Designing a minibinder against phosphoribosylanthranilate isomerase

A leucine on a surface strand, with an aspartate as its next neighbour, sets greasy and charged chemistry side by side at this site on bacterial phosphoribosylanthranilate isomerase. A target helix and several loops complete the surface, and the binder is a three-helix protein of 76 residues. All structures and outcomes here are model predictions, untested by experiment.

Target sequence: MDPYAQQKLEVYKIANLKIMAVNLNNYYEIKDTLDKNGIDSILYGSLGASVYIGNFREFDDIDLLVDKDLVESRWPELKEIMTKEGFSVLDEKEHEFINSKGVKIAFAGNNVLERDRICTLDTGVVEIEKNGKKIRTITKDAFINAYLFSSTDGYRKEKRGRSDLDIVDSLRKLQ

Starting binder: SDEEDKKELQFLAILILVADAAVNEENDERAERLLERIKELAKKLEGTPYAKQVKDLVKIAVEIYEEWREQKRKRQ

Co-folded model of the target and the binder:
């Protein structure tokens, strides 16, 4: 029996939230804001993979890849933009934001794509149209590389390895 | 203002939910950062009209902290 279940309900009540989850509509809103501020972003992570697979789980956050300097020397600029959009900094080290609706956004440098052998920026980034909206993300093959990397990378494999491999299987079936 | 204090109380609750998730994921560095931040914000809010709700949230945060310390001890 989980003693936190009743306590969690009380915390959600004070937070004025029912769930902390994200969807593509949340992505479209933040993408519009970033575009208006001249910030190119690439949708990454499980919400990004859902563009190909469909909703295969409840998504906890929006992972966005941006120019590395926005999470380094220009971090104060990104903070100001996000604060004006109604977000608070959730974790400075992880470059995470959250708003009053429970929408979490995590930023990382787009250099991670080549660093982790996922793809190159010039061949692995695509724009996909879904329901009349444009999504800037990585290719299906690049997502396969990303989840294979995640499934075998040391400290995560014991907790997420099987789930990541299931995602790879789902992506491979779409070919 | 009272509106700002209420928003910070809601944010305190949100931090607690995120800290609980970090503890469950065994992300110790993140859990430590979030729990310290929870402590700081709770202190700030103790002098507001929301002191009762802050005390309720702190009680939950202490339980999360204790669970986190016990998990770390078992992993040694």
């Amino acid at each position: 029996m989980d003693p936190y279940a009743q306590q969690k309900l009380e915390v959600y009540k004070i937070a004025n939230l029912k769930i902390m989850a994200v969807n593509l509509n949340n992505y479209y809103e933040i993408k519009d804001t970033l575009d208006k501020n001249g910030i190119d972003s690439i949708l990454y992570g499980s919400l990004g993979a859902s563009v190909y697979i469909g909703n295969f789980r409840e998504f906890d956050d929006i992972d966005l890849l941006v120019d590395k300097d926005l999470v380094e020397s220009r971090w104060p600029e990104l903070k100001e933009i996000m604060t004006k959009e109604g977000f608070s900094v959730l974790d400075e080290k992880e470059h995470e934001f959250i708003n009053s609706k429970g929408v979490k956004i995590a930023f990382a440098g787009n250099n991670v794509l080549e660093r982790d052998r996922i793809c190159t920026l010039d061949t692995g980034v695509v724009e996909i149209e879904k329901n009349g909206k444009k999504i800037r993300t990585i290719t299906k093959d690049a997502f396969i590389n990303a989840y294979l990397f995640s499934s075998t990378d040391g400290y995560r494999k014991e907790k997420r390895g099987r789930s990541d491999l299931d995602i790879v299987d789902s992506l491979r079936k779409l070919q | 203002s009272d509106e700002e204090d209420k928003k910070e109380l809601q944010f305190l609750a949100i931090l607690i939910l995120v800290a609980d998730a970090a503890v469950n994921e065994e992300n110790d560095e993140r859990a430590e950062r979030l729990l310290e931040r929870i402590k700081e914000l709770a202190k700030k809010l103790e002098g507001t009209p929301y002191a009762k709700q802050v005390k309720d949230l702190v009680k939950i945060a202490v339980e999360i902290y204790e669970e986190w310390r016990e998990q770390k001890r078992k992993r040694q």

Each round mutates the reference, meaning the best design so far, and is judged against it. The starting binder is the first reference.

Round 1. The variant with tryptophan in place of Arg37, alanine in place of Glu63 and methionine in place of Glu67 shows greatly reduced predicted binding. In the reference, Arg37 on helix 2 hydrogen-bonds to the backbone of target Val89 and Leu90. On helix 3, Glu63 hydrogen-bonds to target Gln7, while Glu67 has no lasting contact. The variant cannot be placed reliably. Losing polar anchors may be responsible, but no single mutation can be blamed.

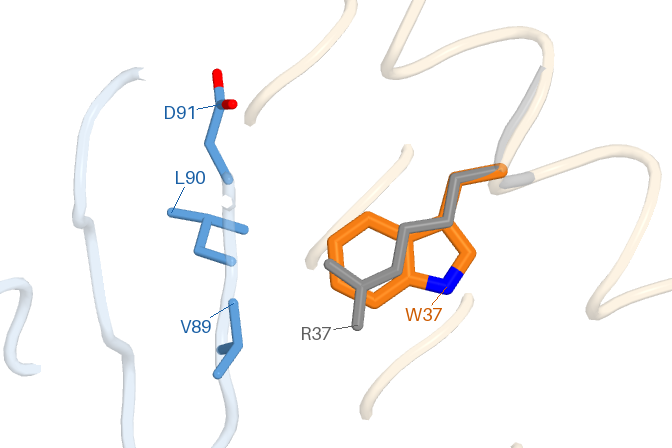
Tryptophan in place of Arg37, overlaid on the earlier pose near target Val89, Leu90 and Asp91, with the old side chain gray, the new one orange and target residues blue. These views use one predicted model apiece and draw its polar contacts as dashes; the text counts only contacts that most of the models share.

Round 2. By the model's reckoning, arginine in place of Glu26 makes a weaker binder than the reference. This loop glutamate forms a salt bridge with target Lys159, whereas the arginine finds no steady partner. Reversing the charge presumably turns attraction into repulsion.

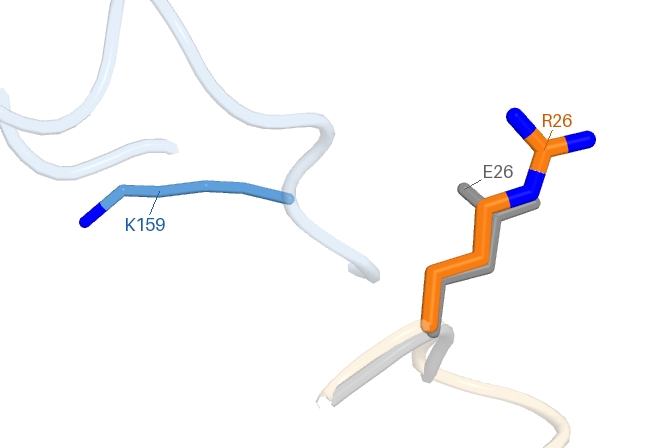
Arginine in place of Glu26, with target Lys159.

Round 3. Histidine in place of Phe11 yields a binder predicted to grip the target far less firmly. The phenylalanine, on helix 1, rests against target Ser88 and Ile98; histidine only grazes them. New contacts from binder Leu15 to target Leu90, and from binder Glu25 to the backbone of target Tyr155, do not compensate. A polar ring seems a poor cover for the greasy Ile98.

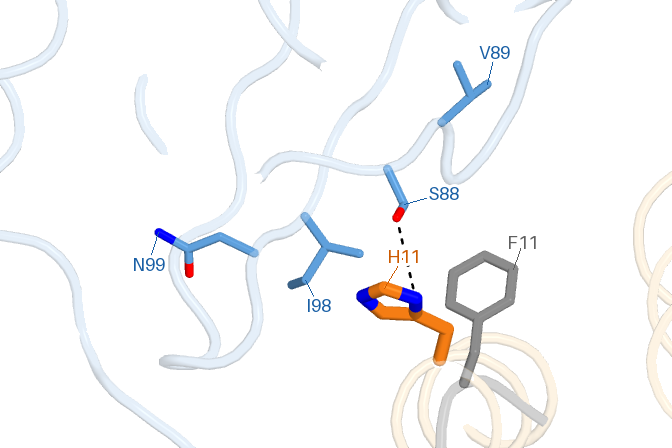
Histidine in place of Phe11, with target Ser88, Val89, Ile98 and Asn99.

Round 4. Leucine in place of Val18 has a strongly unfavorable computed effect on binding. The valine, on helix 1, packs against target Leu90, and with leucine no dependable pose emerges. Both are hydrophobic, so shape may matter, but the contacts do not explain so large a loss.

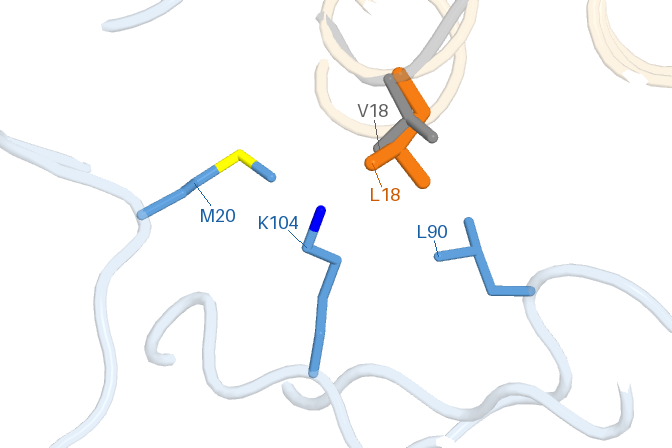
Leucine in place of Val18, overlaid on the earlier pose near target Met20, Leu90 and Lys104.

Round 5. With proline in place of Glu29, the predicted result is a large loss of binding relative to the reference. Glu29 on helix 2 pairs with target Lys93, and the variant has no trustworthy placement. Proline removes the charge and also lacks the backbone NH used in helical hydrogen bonds, so either the lost salt bridge or a distorted helix could be the cause.

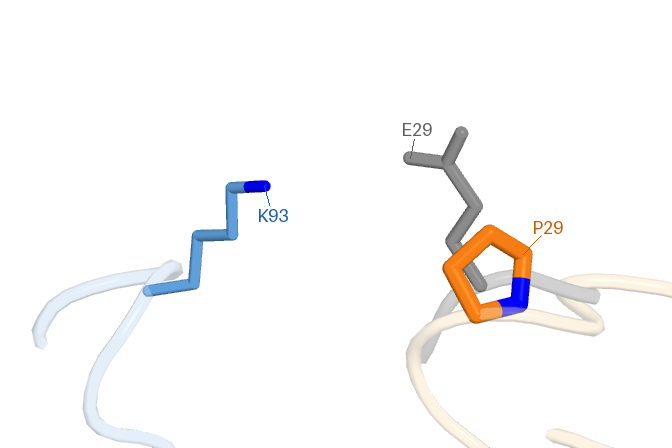
Proline in place of Glu29, with target Lys93.

Round 6. The variant with threonine in place of Ile60 shows sharply reduced binding in the model. Ile60 on helix 3 lies against Gln7 and Val11 of the target helix; with threonine, the docking becomes uncertain. Threonine keeps the branched shape but is smaller and carries a hydroxyl, which suggests that this patch needs nonpolar bulk.

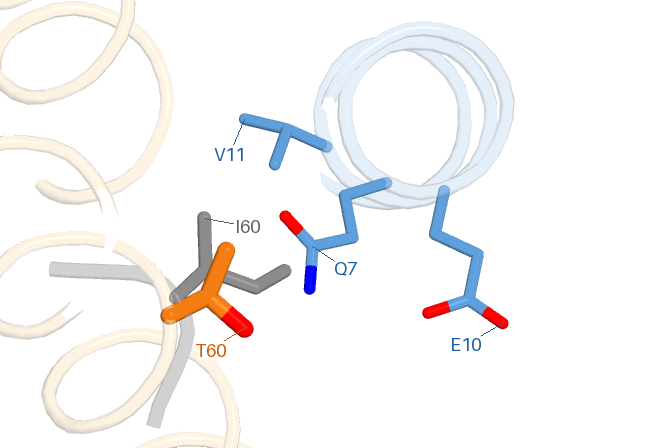
Threonine in place of Ile60, overlaid on the earlier pose near target Gln7, Glu10 and Val11.

Round 7. The model rates the variant with glutamine in place of Arg30 a much weaker binder than the reference. From helix 2, Arg30 forms salt bridges with target Asp91 and Glu96, despite the like charge of target Lys104 nearby. The variant has no reliable pose. Glutamine can hydrogen-bond, but it is shorter and neutral, and probably cannot hold the acidic pair.

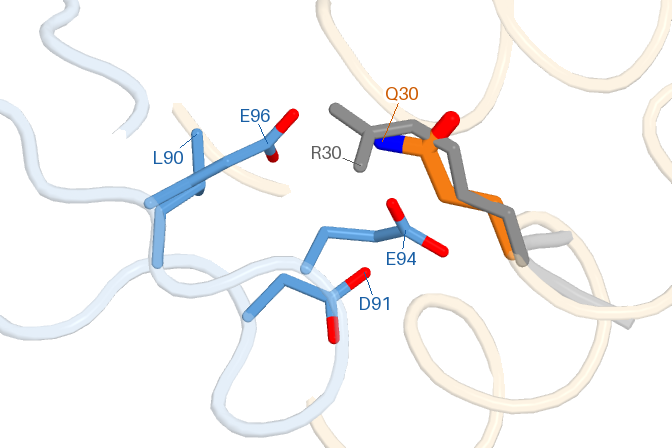
Glutamine in place of Arg30, overlaid on the earlier pose near target Leu90, Asp91, Glu94 and Glu96.

Round 8. Methionine in place of Arg33 gives a binder expected to hold the target far less firmly. One helical turn beyond Arg30, this arginine also pairs with target Asp91 and lies along target Lys93, despite their shared charge. The model cannot settle on a pose for the variant. Methionine offers a long chain without the charge, so the salt bridge is probably what is missed.

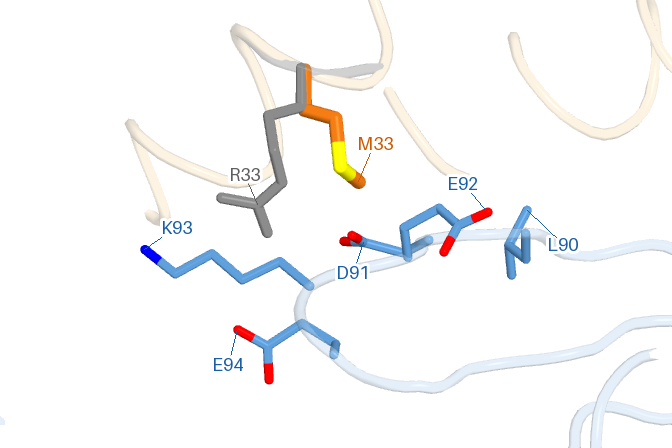
Methionine in place of Arg33, overlaid on the earlier pose near target Leu90, Asp91, Lys93 and Glu94.

Round 9. Leucine in place of Ile14, glutamine in place of Ile16 and arginine in place of Glu26 are together predicted to be very unfavorable for binding. On helix 1, Ile14 packs against target Leu17 and Ile98, and Ile16 against target Val11, while loop residue Glu26 pairs with target Lys159. No convincing pose remains. Arg26 is already costly alone; reshaping one greasy contact and making another polar may add to the damage.

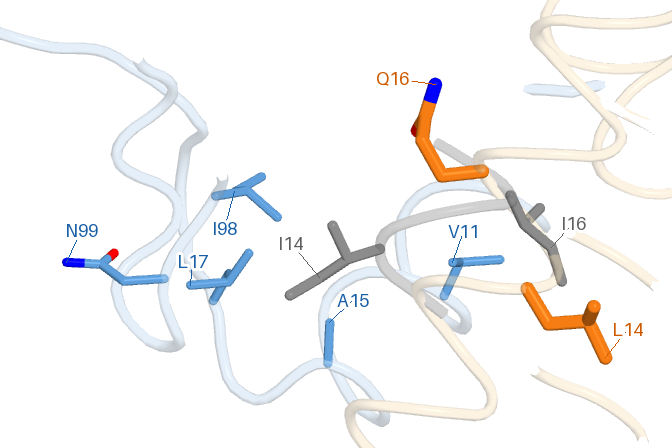
Leucine in place of Ile14 and glutamine in place of Ile16, overlaid on the earlier pose near target Val11, Ala15, Leu17, Ile98 and Asn99.

Round 10. For isoleucine in place of Phe11, the computed result is a gain in binding over the reference. The isoleucine keeps the contact with target Ser88 and exchanges Ile98 for Asn99 and Ser100. Binder Lys7, Gln10 and Ile14 also reach target Ser100, although binder Arg37 loses its hydrogen bond to the target Leu90 backbone. Compact and, unlike histidine, nonpolar, isoleucine may let helix 1 settle closer to this loop. Ile11 is carried forward.

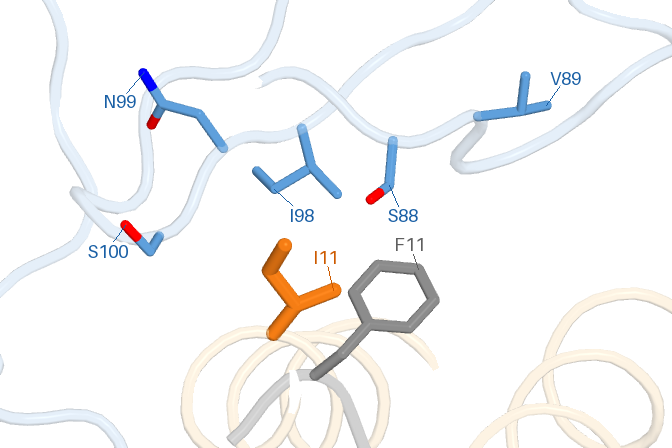
Isoleucine in place of Phe11, with target Ser88, Val89, Ile98, Asn99 and Ser100.

Round 11. The variant with threonine in place of Arg30 shows a steep drop in predicted binding. The arginine bridges target Asp91 and Glu96, and without it the binder again lacks a credible pose. Threonine and glutamine both lack its charge and reach, which strengthens the inference that these salt bridges anchor helix 2.

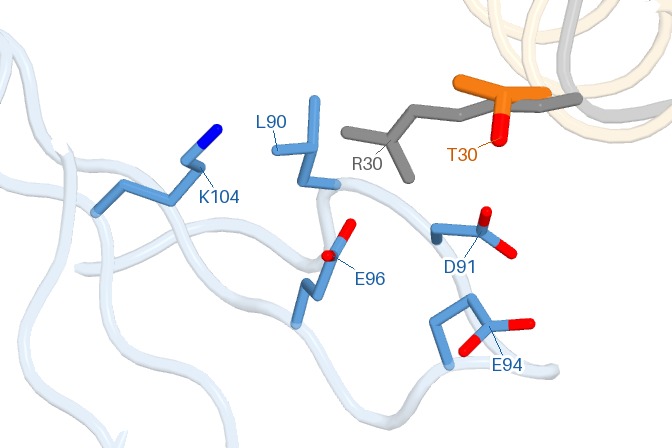
Threonine in place of Arg30, overlaid on the earlier pose near target Leu90, Asp91, Glu94, Glu96 and Lys104.

Round 12. By the model's estimate, methionine in place of Val18 makes a weaker binder than the reference. Like valine, it packs on target Leu90, but the binder shifts. Binder Gln10, Ile14 and Leu17 gain contacts with target Leu17, Leu90 and Lys8, respectively, while binder Lys7, Leu9 and Gln10 lose theirs with target Ser100, Ile14 and Ala15. Merely touching Leu90 appears insufficient if the rest of helix 1 is displaced.

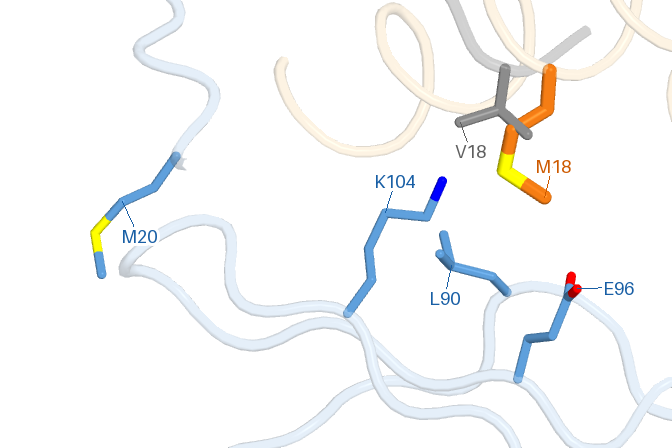
Methionine in place of Val18, with target Met20, Leu90, Glu96 and Lys104.

Round 13. Leucine in place of Arg33 yields a binder with a looser predicted grip. In the current reference, the arginine pairs with target Asp91 and Glu94 and rests on Lys93; leucine makes no lasting contact. The pose moves, with binder Gln10 gaining hydrogen bonds to the backbone of target Ala15 and Leu17, while binder contacts with target Ser88 and Ser100 are lost. As with methionine, a neutral, greasy side chain seems ill suited to this charged patch.

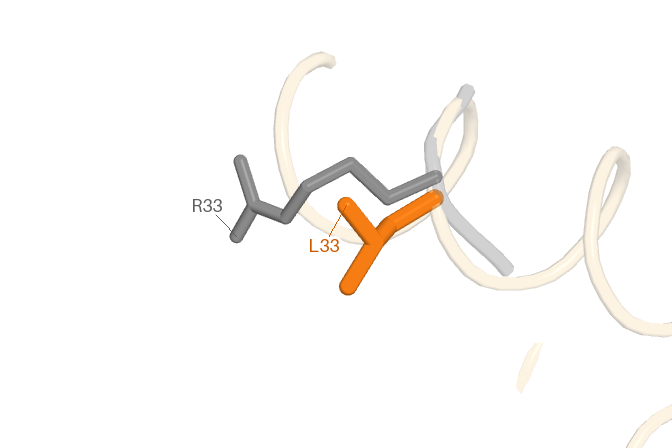
Leucine in place of Arg33, with the old binder overlaid on the new pose and no target residue near enough to draw.

Round 14. Glycine in place of Ala13 has a favorable modelled effect on binding. The alanine, on helix 1, packs against target Ile14 and Ala15, whereas glycine only brushes Val11, Ala15 and Leu17. Binder Leu9 moves from target Ile14 to Ala15, and binder Gln10 leaves Ala15 to touch target Leu17 and hydrogen-bond to the Asn16 backbone. Binder Ile11 loses target Ser88. Glycine usually destabilizes helices, but here removing a methyl group may allow a better fit against the target helix. Gly13 joins the reference.

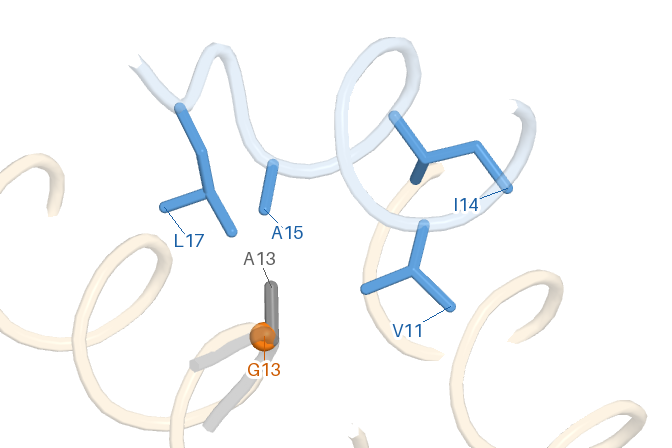
Glycine in place of Ala13, with target Val11, Ile14, Ala15 and Leu17.

Round 15. With glutamate in place of Lys7, isoleucine in place of Leu17 and valine in place of Ile64, predicted binding falls below the reference. On helix 1, position 7 still touches target Ser100, while position 17 keeps target Tyr12 but trades Lys8 and Val11 for Leu17 and Ile19. On helix 3, position 64 loses its faint contact with target Gln7. Binder Ile11 and Ile16 gain packing, but the contacts that Leu9 and Gln10 acquired in round 14 disappear. That may account for the loss, though the mutations cannot be judged separately.

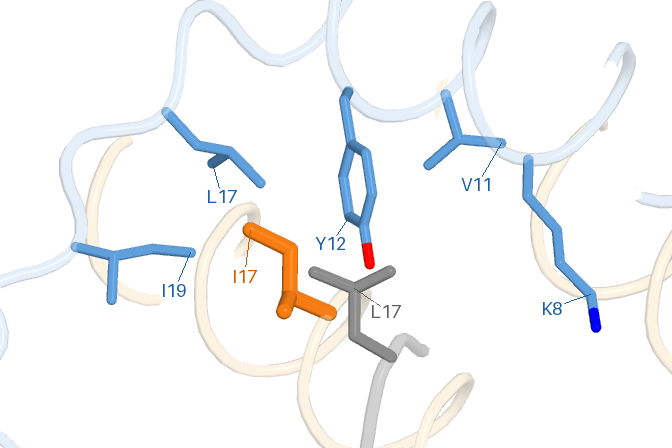
Isoleucine in place of binder Leu17, with target Lys8, Val11, Tyr12, Leu17 and Ile19.

Round 16. The variant with isoleucine in place of Leu15 shows much poorer computed binding. The leucine, on helix 1, only skims target Leu90; the isoleucine has no stable contact, and the binder adopts a different pose. So light a contact hardly explains the result. Branching next to the backbone may disturb the helix or the binder's own packing.

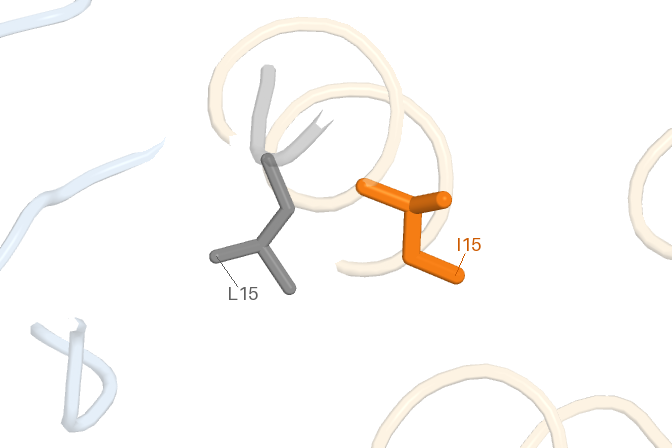
Isoleucine in place of Leu15, with the old binder overlaid on the new pose and no target residue near enough to draw.

Round 17. By the model's reckoning, histidine in place of Gln10, tyrosine in place of Val18 and isoleucine in place of Leu34 together make a stronger binder than the reference. Position 10 keeps target Leu17, adds Ser100 and moves its hydrogen bond from the backbone of Asn16 to that of Ala15. Where Val18 only grazes target Leu90, tyrosine covers Leu90, Ile98 and Lys104. Position 34, on helix 2, stays against Leu90. Binder Ile11 regains target Ser88, and binder Arg37 hydrogen-bonds to it, although binder Arg30 now sits near the like charge of target Lys104. A flat ring may suit this surface better than leucine or methionine, but the credit belongs to the whole set, and all three mutations are kept.

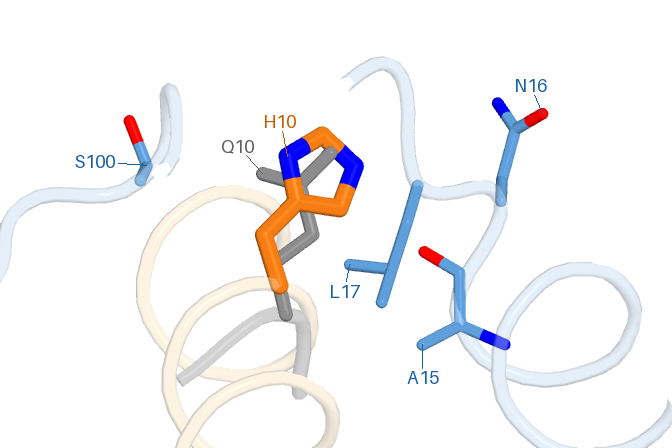
Histidine in place of Gln10, with target Ala15, Asn16, Leu17 and Ser100.

The best design overall is that of round 17, carrying His10, Ile11, Gly13, Tyr18 and Ile34. Its modelled interface is confident, and it is predicted to bind far better than the starting binder.

Final binder: SDEEDKKELHILGILILYADAAVNEENDERAERILERIKELAKKLEGTPYAKQVKDLVKIAVEIYEEWREQKRKRQ

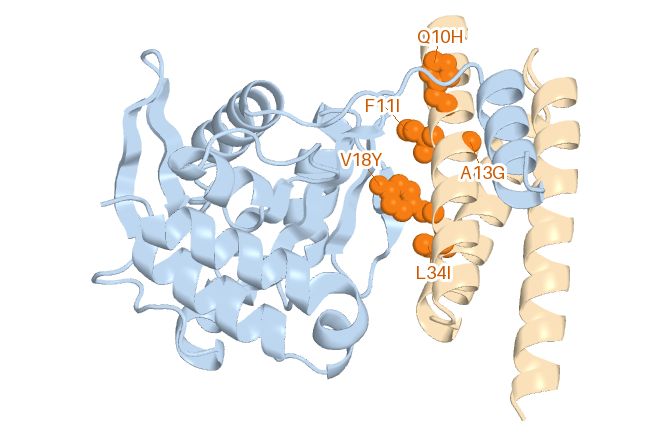
The final complex, with the target pale blue, the binder pale orange and side chains that differ from the start as orange spheres.

The predictions favor a hydrophobic centre with charged anchors beside it. Binder Leu15, Tyr18 and Ile34 gather around target Leu90, Ile14 spans target Leu17 and Ile98, and Leu17, Leu57 and Ile60 cover target Val11. Long, positive side chains are preferred at binder positions 30 and 33, facing the acidic patch around target Asp91, and Arg37 adds hydrogen bonds along the adjoining strand. Position 11 does best with a compact nonpolar residue and position 13 with glycine. His10 and Tyr18 are supported only in combination with Ile34.

The same predictions argue against neutral replacements for Arg30 or Arg33, arginine at 26, proline at 29, and polar residues such as histidine at 11 or threonine at 60. They also disfavor leucine or methionine at 18 and isoleucine at 15, so around target Leu90 shape appears to matter as well as hydrophobicity.